# Fitting a nanobody to a DUF2442 protein

This site posed a problem of mixed chemistry. Helices, strands and loops placed arginines, acidic side chains, leucines and exposed backbone close together. A binder had to cover the oily parts while finding partners for the polar groups it buried.

The target was a DUF2442 domain-containing protein from a Flavobacteriales bacterium: MSTRKPIIQDPVNALIREHGVRITAVHAIKDANLLLVMLNSGRLEFPLDSFQRLAKATAAQLSRYELLPDGAGVEWPELDEHLSLRGFLLSTMSRMLTRPTRTVSRRSKRAVA

The starting nanobody, numbered sequentially rather than by an antibody scheme, was: QVQLVESGGGLVQVGGSLRLSCVVSGSVFEEMNVGWYRQAPGKRREMVADIDPSGSTEYAGSVKGRFTISRDNAKKTSYLQMNNVKPEDTGVYYCRLEGYRFYWGQGTQVTVSS

In silico complex, binder last:
Amino acid sequence: MSTRKPIIQDPVNALIREHGVRITAVHAIKDANLLLVMLNSGRLEFPLDSFQRLAKATAAQLSRYELLPDGAGVEWPELDEHLSLRGFLLSTMSRMLTRPTRTVSRRSKRAVA
Amino acid sequence: QVQLVESGGGLVQVGGSLRLSCVVSGSVFEEMNVGWYRQAPGKRREMVADIDPSGSTEYAGSVKGRFTISRDNAKKTSYLQMNNVKPEDTGVYYCRLEGYRFYWGQGTQVTVSS
């Protein structure tokens, strides 16, 4: 719900194509609230409950997924959930880029004044 | 709600041409990737072509030089121009729209006959 984008180029897709990045597996660990997205170049970690349809699923349902042949996405047909590699990367980048990085003041609850 | 409607499929003779269309509603189409996939009987769905928001394209080796993907952001439509079709191009062609999530159309049948 943050910033509206009027017109965009998508440099993420360019990087995916140039470096041949693809999903190789996913692992949902429900009791740890964790979704691991394995890439040929590394891995990404997400809170499972940030994906509403996955958060509602049983562990068995979460294990029944299909990768697109080119690794550009993952599907859970039983959950009607379809998540793209582009989406995973954008989520990671957005969280990294929008975090406070300045060290001038801390945002701890004790430093409110 | 995101909806994708493919059209333009049908019978085409070997060596002929066919143009598929995918009209999208319910999304910010211009910010999303569009792809075309196909599935022949008894085979897995395979990528044919895709085009990103900047207009950058990619093609499967089996269709490169014969097929052209394009998009018209004003009409929220993607096209797949199929030229010099071959029997192995027969299958159901699906439009795929990709943002954070991705979506499939219902598919349109293409049958290449001699």

All structures and outcomes here came from computation, and none from an assay. Each mutant was compared with the working design, the best one so far.

## E31F + N33F

In the binder's CDR1, the E31 backbone hydrogen-bonded to target R86, and N33 to target N13. Against the working design, the mutant was at a large predicted disadvantage. It had no reliable pose. Two bulky rings may have suited this polar patch poorly.

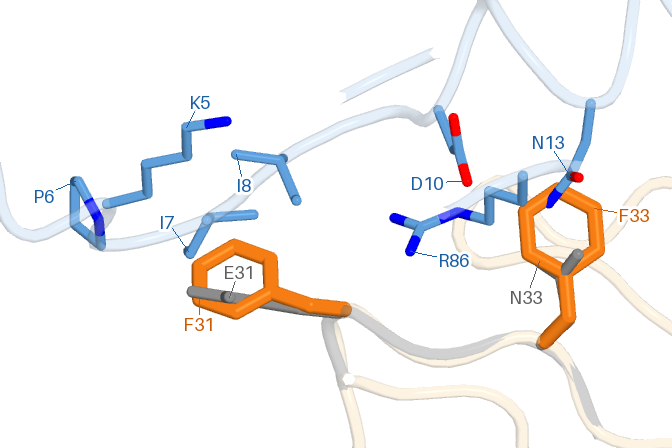
E31F + N33F overlaid on the earlier pose near target N13 and R86, with old side chains gray, new ones orange and target residues blue. Only one of the repeated predictions is pictured each time, with dashes for its possible hydrogen bonds; the text goes by what most predictions agree on, which may be fewer bonds.

## E31S

This swap changed only E31, the backbone partner of target R86. It hurt predicted binding badly and left the pose uncertain. Serine offers the same backbone groups, so that contact did not explain the loss.

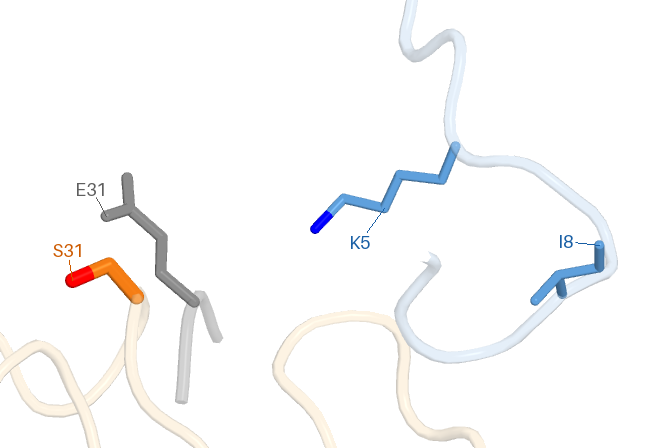
E31S beside target K5 and I8.

## E31K + Y100D

Besides E31, this mutant changed CDR3's Y100, which made backbone bonds with target S84 and lay against G87, L90 and S91. It was predicted to grip less firmly, with no dependable pose. Reversing one charge or placing another beside L90 could have been responsible.

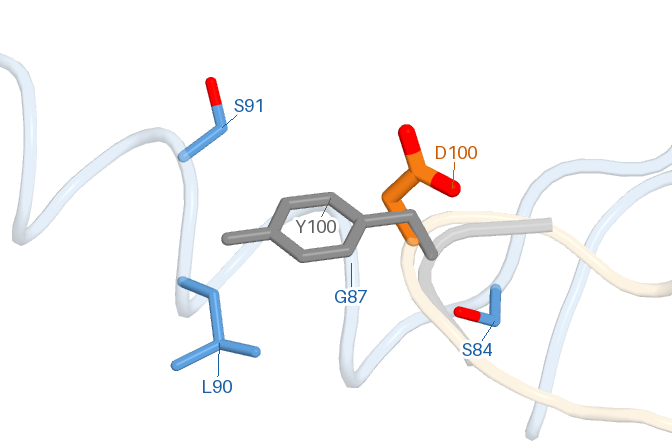
Y100D beside target S84, G87, L90 and S91.

## T57Q + E98N

T57 in CDR2 grazed target R17, while E98 in CDR3 rested on target S84. Together, the swaps weakened modelled binding. No trustworthy pose emerged to show why.

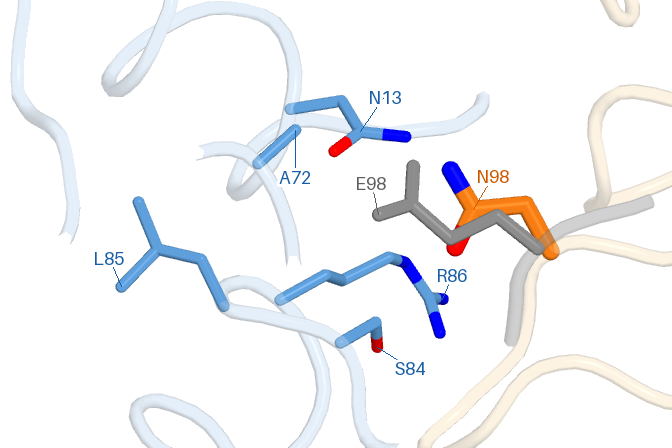
E98N near target S84 and R86.

## G99E

The backbone of binder G99 hydrogen-bonded to target S84. Introducing glutamate lowered predicted binding and left the placement unresolved. The loop may have needed glycine's small size or flexibility.

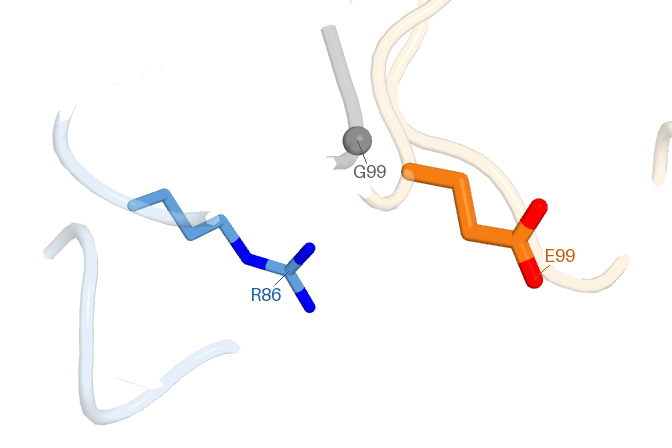
G99E near target R86.

## Y100H

Binder Y100 joined target S84 through its backbone and covered G87, L90 and S91. The predicted advantage went to the mutant, which became the working design. Histidine kept these contacts except S91. A smaller ring perhaps fitted the helix better, though no new contact explained the gain.

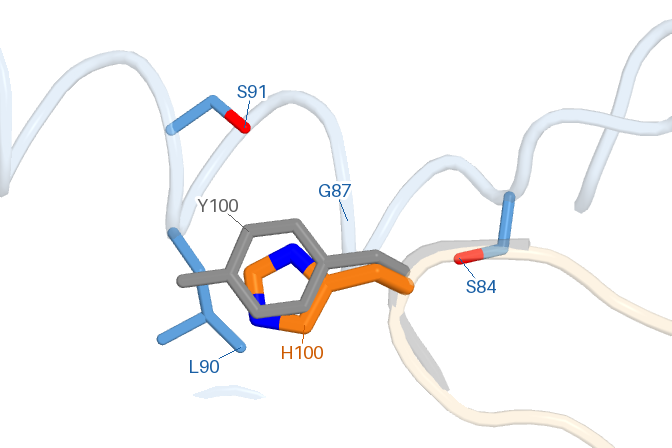
Y100H beside target S84, G87, L90 and S91.

## D52T

In the starting complex, CDR2's D52 formed a salt bridge with target R17. The change sharply hurt predicted binding, and no convincing pose remained. Losing that charge pair was a plausible cause in this version of the loop.

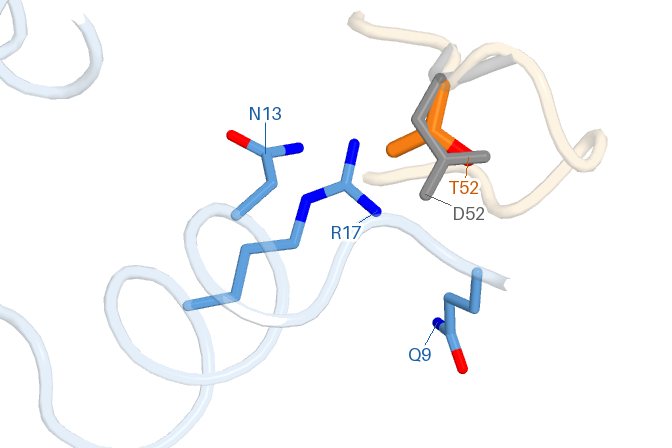
D52T overlaid on the earlier pose near target Q9, N13 and R17.

## D50T

Binder D50 also formed a salt bridge with target R17. Threonine yielded a binder expected to grip far less firmly. Its pose was uncertain, but a neutral hydroxyl was probably a poor substitute for a carboxylate facing arginine.

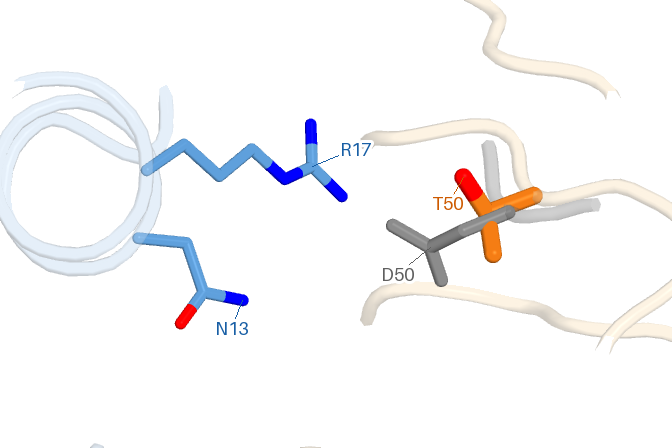
D50T near target N13 and R17.

## D50R + I51H + R101Q

Binder D50 paired with target R17, which I51 only brushed. CDR3's R101 bridged to target E81 and bonded to the D80 backbone, despite the like charge of nearby R53. These swaps greatly weakened predicted binding, leaving no credible pose. They removed two salt bridges and risked repelling R17, though no swap could be blamed individually.

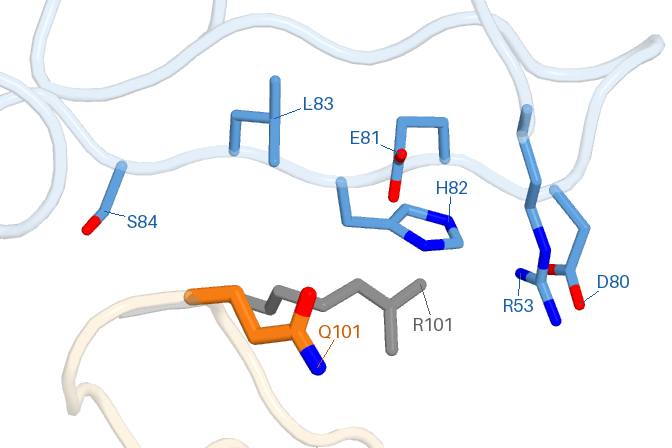
R101Q near target R53, D80 and E81.

## S54R

S54 in CDR2 rested against target Q9. Introducing arginine raised predicted binding, and the swap was kept. R54 lay against target I8 and D10 and hydrogen-bonded to the Q9 backbone, so its longer reach probably helped. Elsewhere, binder R44 met target P69, and binder S56 met Q9.

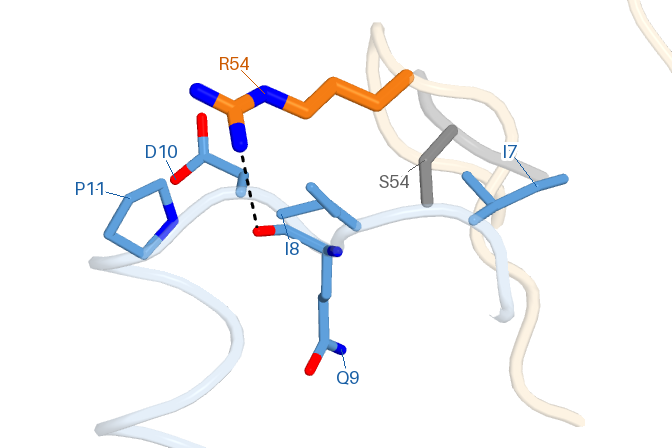
S54R beside target I8, Q9 and D10.

## R54S + E58L + E98D

Binder R54 contacted target I8, Q9 and D10, E58 formed a salt bridge with R17, and E98 rested on S84. The mutant had the predicted advantage over the working design, and all three swaps were carried forward.

The restored S54 merely skimmed I8, and L58 lay against R17 without a charge pair. D98 hydrogen-bonded to S84, touched R86 and bonded to it through the binder's backbone. The shorter acid may have offset the lost contacts, but its share was not isolated.

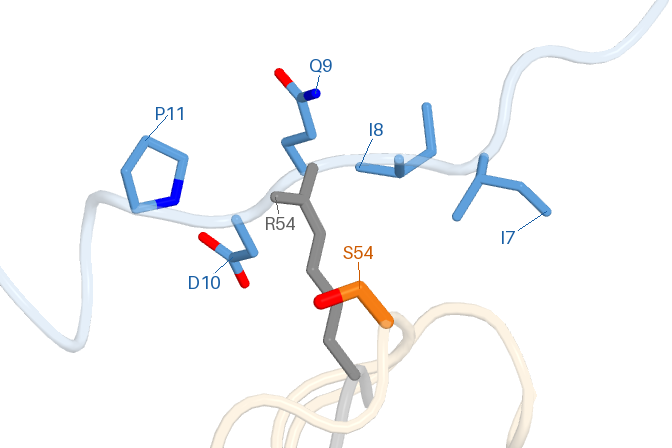
R54S beside target I8, Q9 and D10.

## R101L

Binder R101 still engaged target E81 and the D80 backbone, close to R53. The change hurt predicted binding severely. Leucine only grazed E81, H82 and L83, suggesting that arginine's polar bonds outweighed any repulsion from R53.

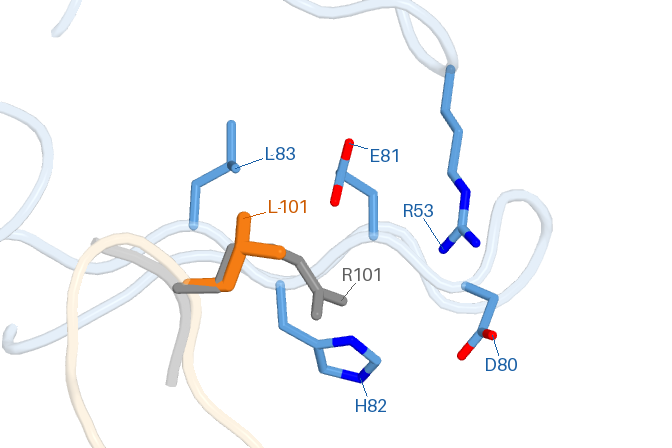
R101L near target R53, D80 and E81.

## D52T + T57P

By now, binder D52 rested on target D10 rather than bridging to R17, and T57 had no steady contact. The pair yielded a binder predicted to grip more firmly, and both swaps stayed. T52 packed against target N13, while P57 brushed R17.

D52T alone had fared very poorly earlier. Here it cost no salt bridge and removed an acid from beside another acid, while proline may have stiffened the loop. Either background or partner swap could have reversed the outcome.

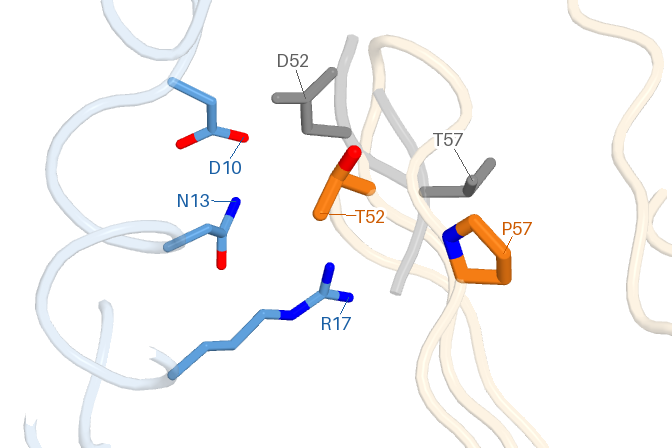
D52T + T57P near target D10, N13 and R17.

## E31D + G55I + F102M

Binder E31 and G55 had no steady contacts at this stage. CDR3's F102 lay against target L68, G73, V74, E75, H82, L83 and S84, and paired backbones with H82. The three swaps weakened predicted binding.

D31 made a backbone bond to R86, I55 found no lasting partner, and M102 lost V74. Binder H100 also lost its backbone pairing with S84, while R96 and R101 lost some packing. Methionine may have supported CDR3 less well than a ring.

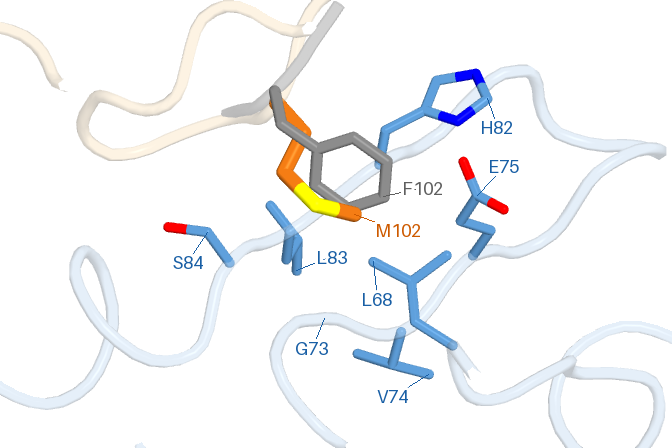
F102M among target L68, V74, H82 and L83.

## T52N

Binder T52 sat against target N13. Introducing asparagine lowered modelled binding. N52 bonded to the target's D10 backbone and binder N33 to R86, but the D50 salt bridge to R17 vanished, as did binder Y37's packing on L68. The new bonds apparently did not repay those losses.

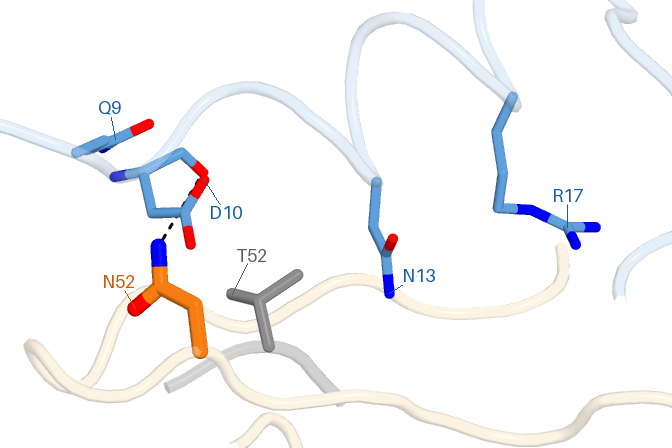
T52N near target D10, N13 and R17.

## I51E + F102V

Binder I51 scarcely reached target R17, whereas F102 covered the patch around L68 and H82. The working design held a large predicted advantage, and the mutant had no reliable pose. Valine may have underfilled the patch, or glutamate may have disturbed the nanobody's core.

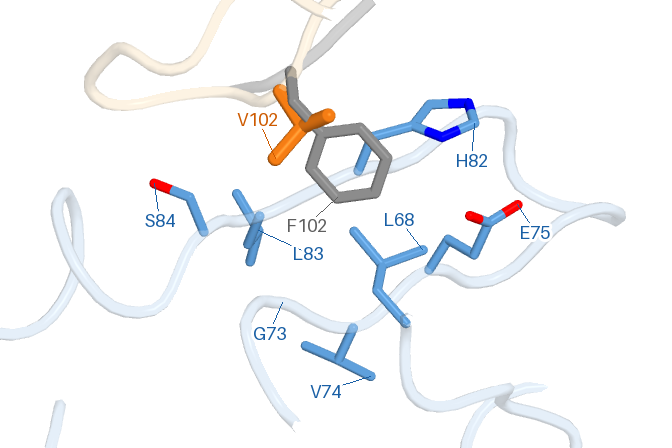
F102V among target L68, V74, H82 and L83.

## G55L + D98E + F102Y

Binder G55 had no lasting contact, D98 bonded to target S84 and R86, and F102 lay across the target's strands. The combination hurt predicted binding greatly.

L55 gained no steady partner, and E98 only skimmed its former ones. Y102 bonded to the V74 backbone but lost the H82 backbone pairing and contact with L68, G73 and E75. The extra hydroxyl and longer acid may both have displaced CDR3.

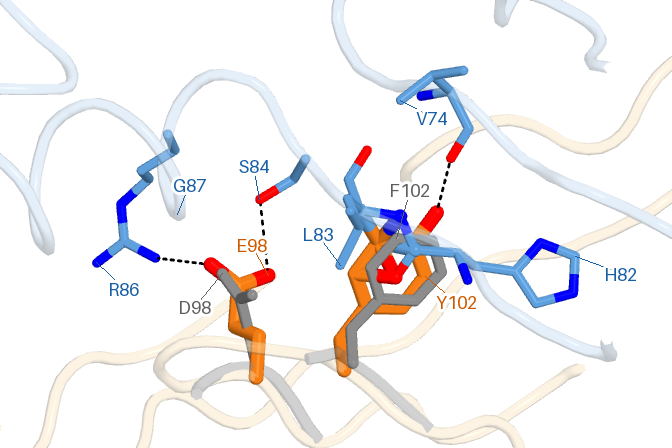
F102Y + D98E near target V74, H82, S84 and R86, with the old binder overlaid on the new pose.

## D50T

Binder D50 still bridged to target R17, now within a remodelled CDR2. Threonine yielded a binder expected to grip less firmly. T50 hydrogen-bonded to R17, binder H100 gained a backbone bond to S84, and binder R44 lost its bond to the L67 backbone. Both D50T mutants suggested that the charge mattered.

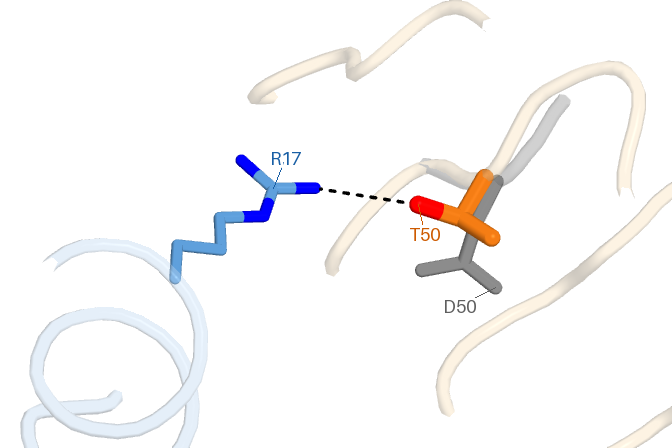
D50T beside target R17.

## F102L

The ring of binder F102 spanned the target from L68 to H82 and its neighbours. The swap greatly weakened predicted binding. Leucine retained H82, L83 and S84 but lost L68, G73, V74 and E75. Binder W104 gained contact with H82, while Y37, R44 and R96 lost packing on the target's adjoining loop. An oily side chain was apparently not enough without the ring's breadth.

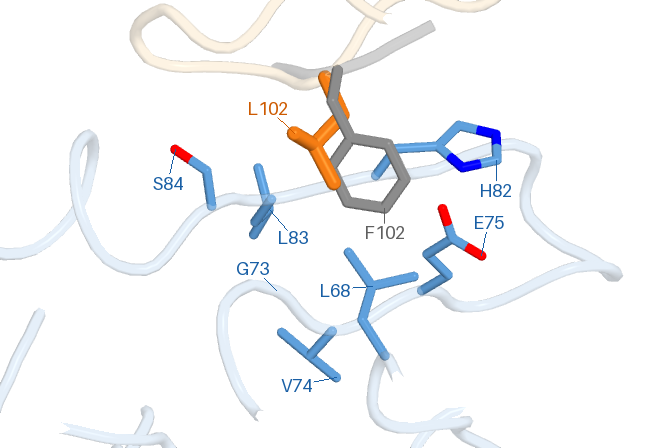
F102L among target L68, V74, H82 and L83.

## What this target wanted

The best design carried D52T + T57P + E58L + E98D + Y100H. It had a confidently modelled interface and far better predicted binding than the start.

Its sequence was: QVQLVESGGGLVQVGGSLRLSCVVSGSVFEEMNVGWYRQAPGKRREMVADITPSGSPLYAGSVKGRFTISRDNAKKTSYLQMNNVKPEDTGVYYCRLDGHRFYWGQGTQVTVSS

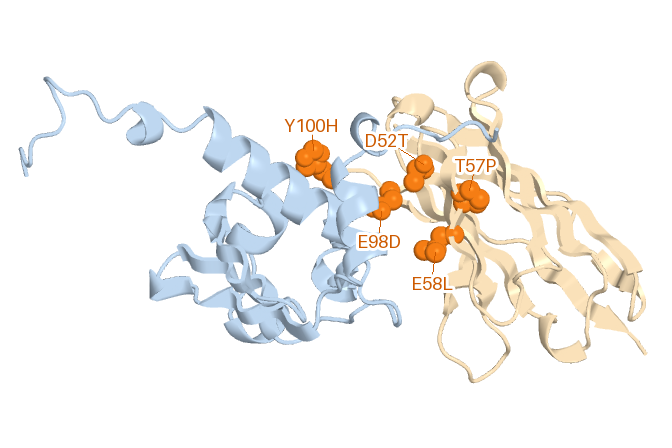
The final complex, with the target pale blue, the binder pale orange and side chains changed from the start as orange spheres.

The predictions favored a CDR3 fitted along the target's strand from D80 to S84. They preferred phenylalanine's broad ring at binder position 102, arginine at 101 to meet E81, histidine at 100 against the helix, and glycine at 99. Aspartate at 98 bonded to S84 and R86, although it was never tested alone.

In CDR2, they favored an acid at 50 facing target R17. Threonine suited 52 in the later loop containing P57 and L58. Binder N33, Y37, R44, S56, R96 and W104 added contacts, but none was varied alone.

The predictions argued against removing the charges at 50 or 101, replacing F102, or adding an acidic side chain at 99. Every mutant that changed E31 also lost ground, for reasons its contacts left unclear. Extra hydrogen bonds were no guarantee of predicted gain when established contacts gave way, and a swap's effect had to be judged in the loop that carried it.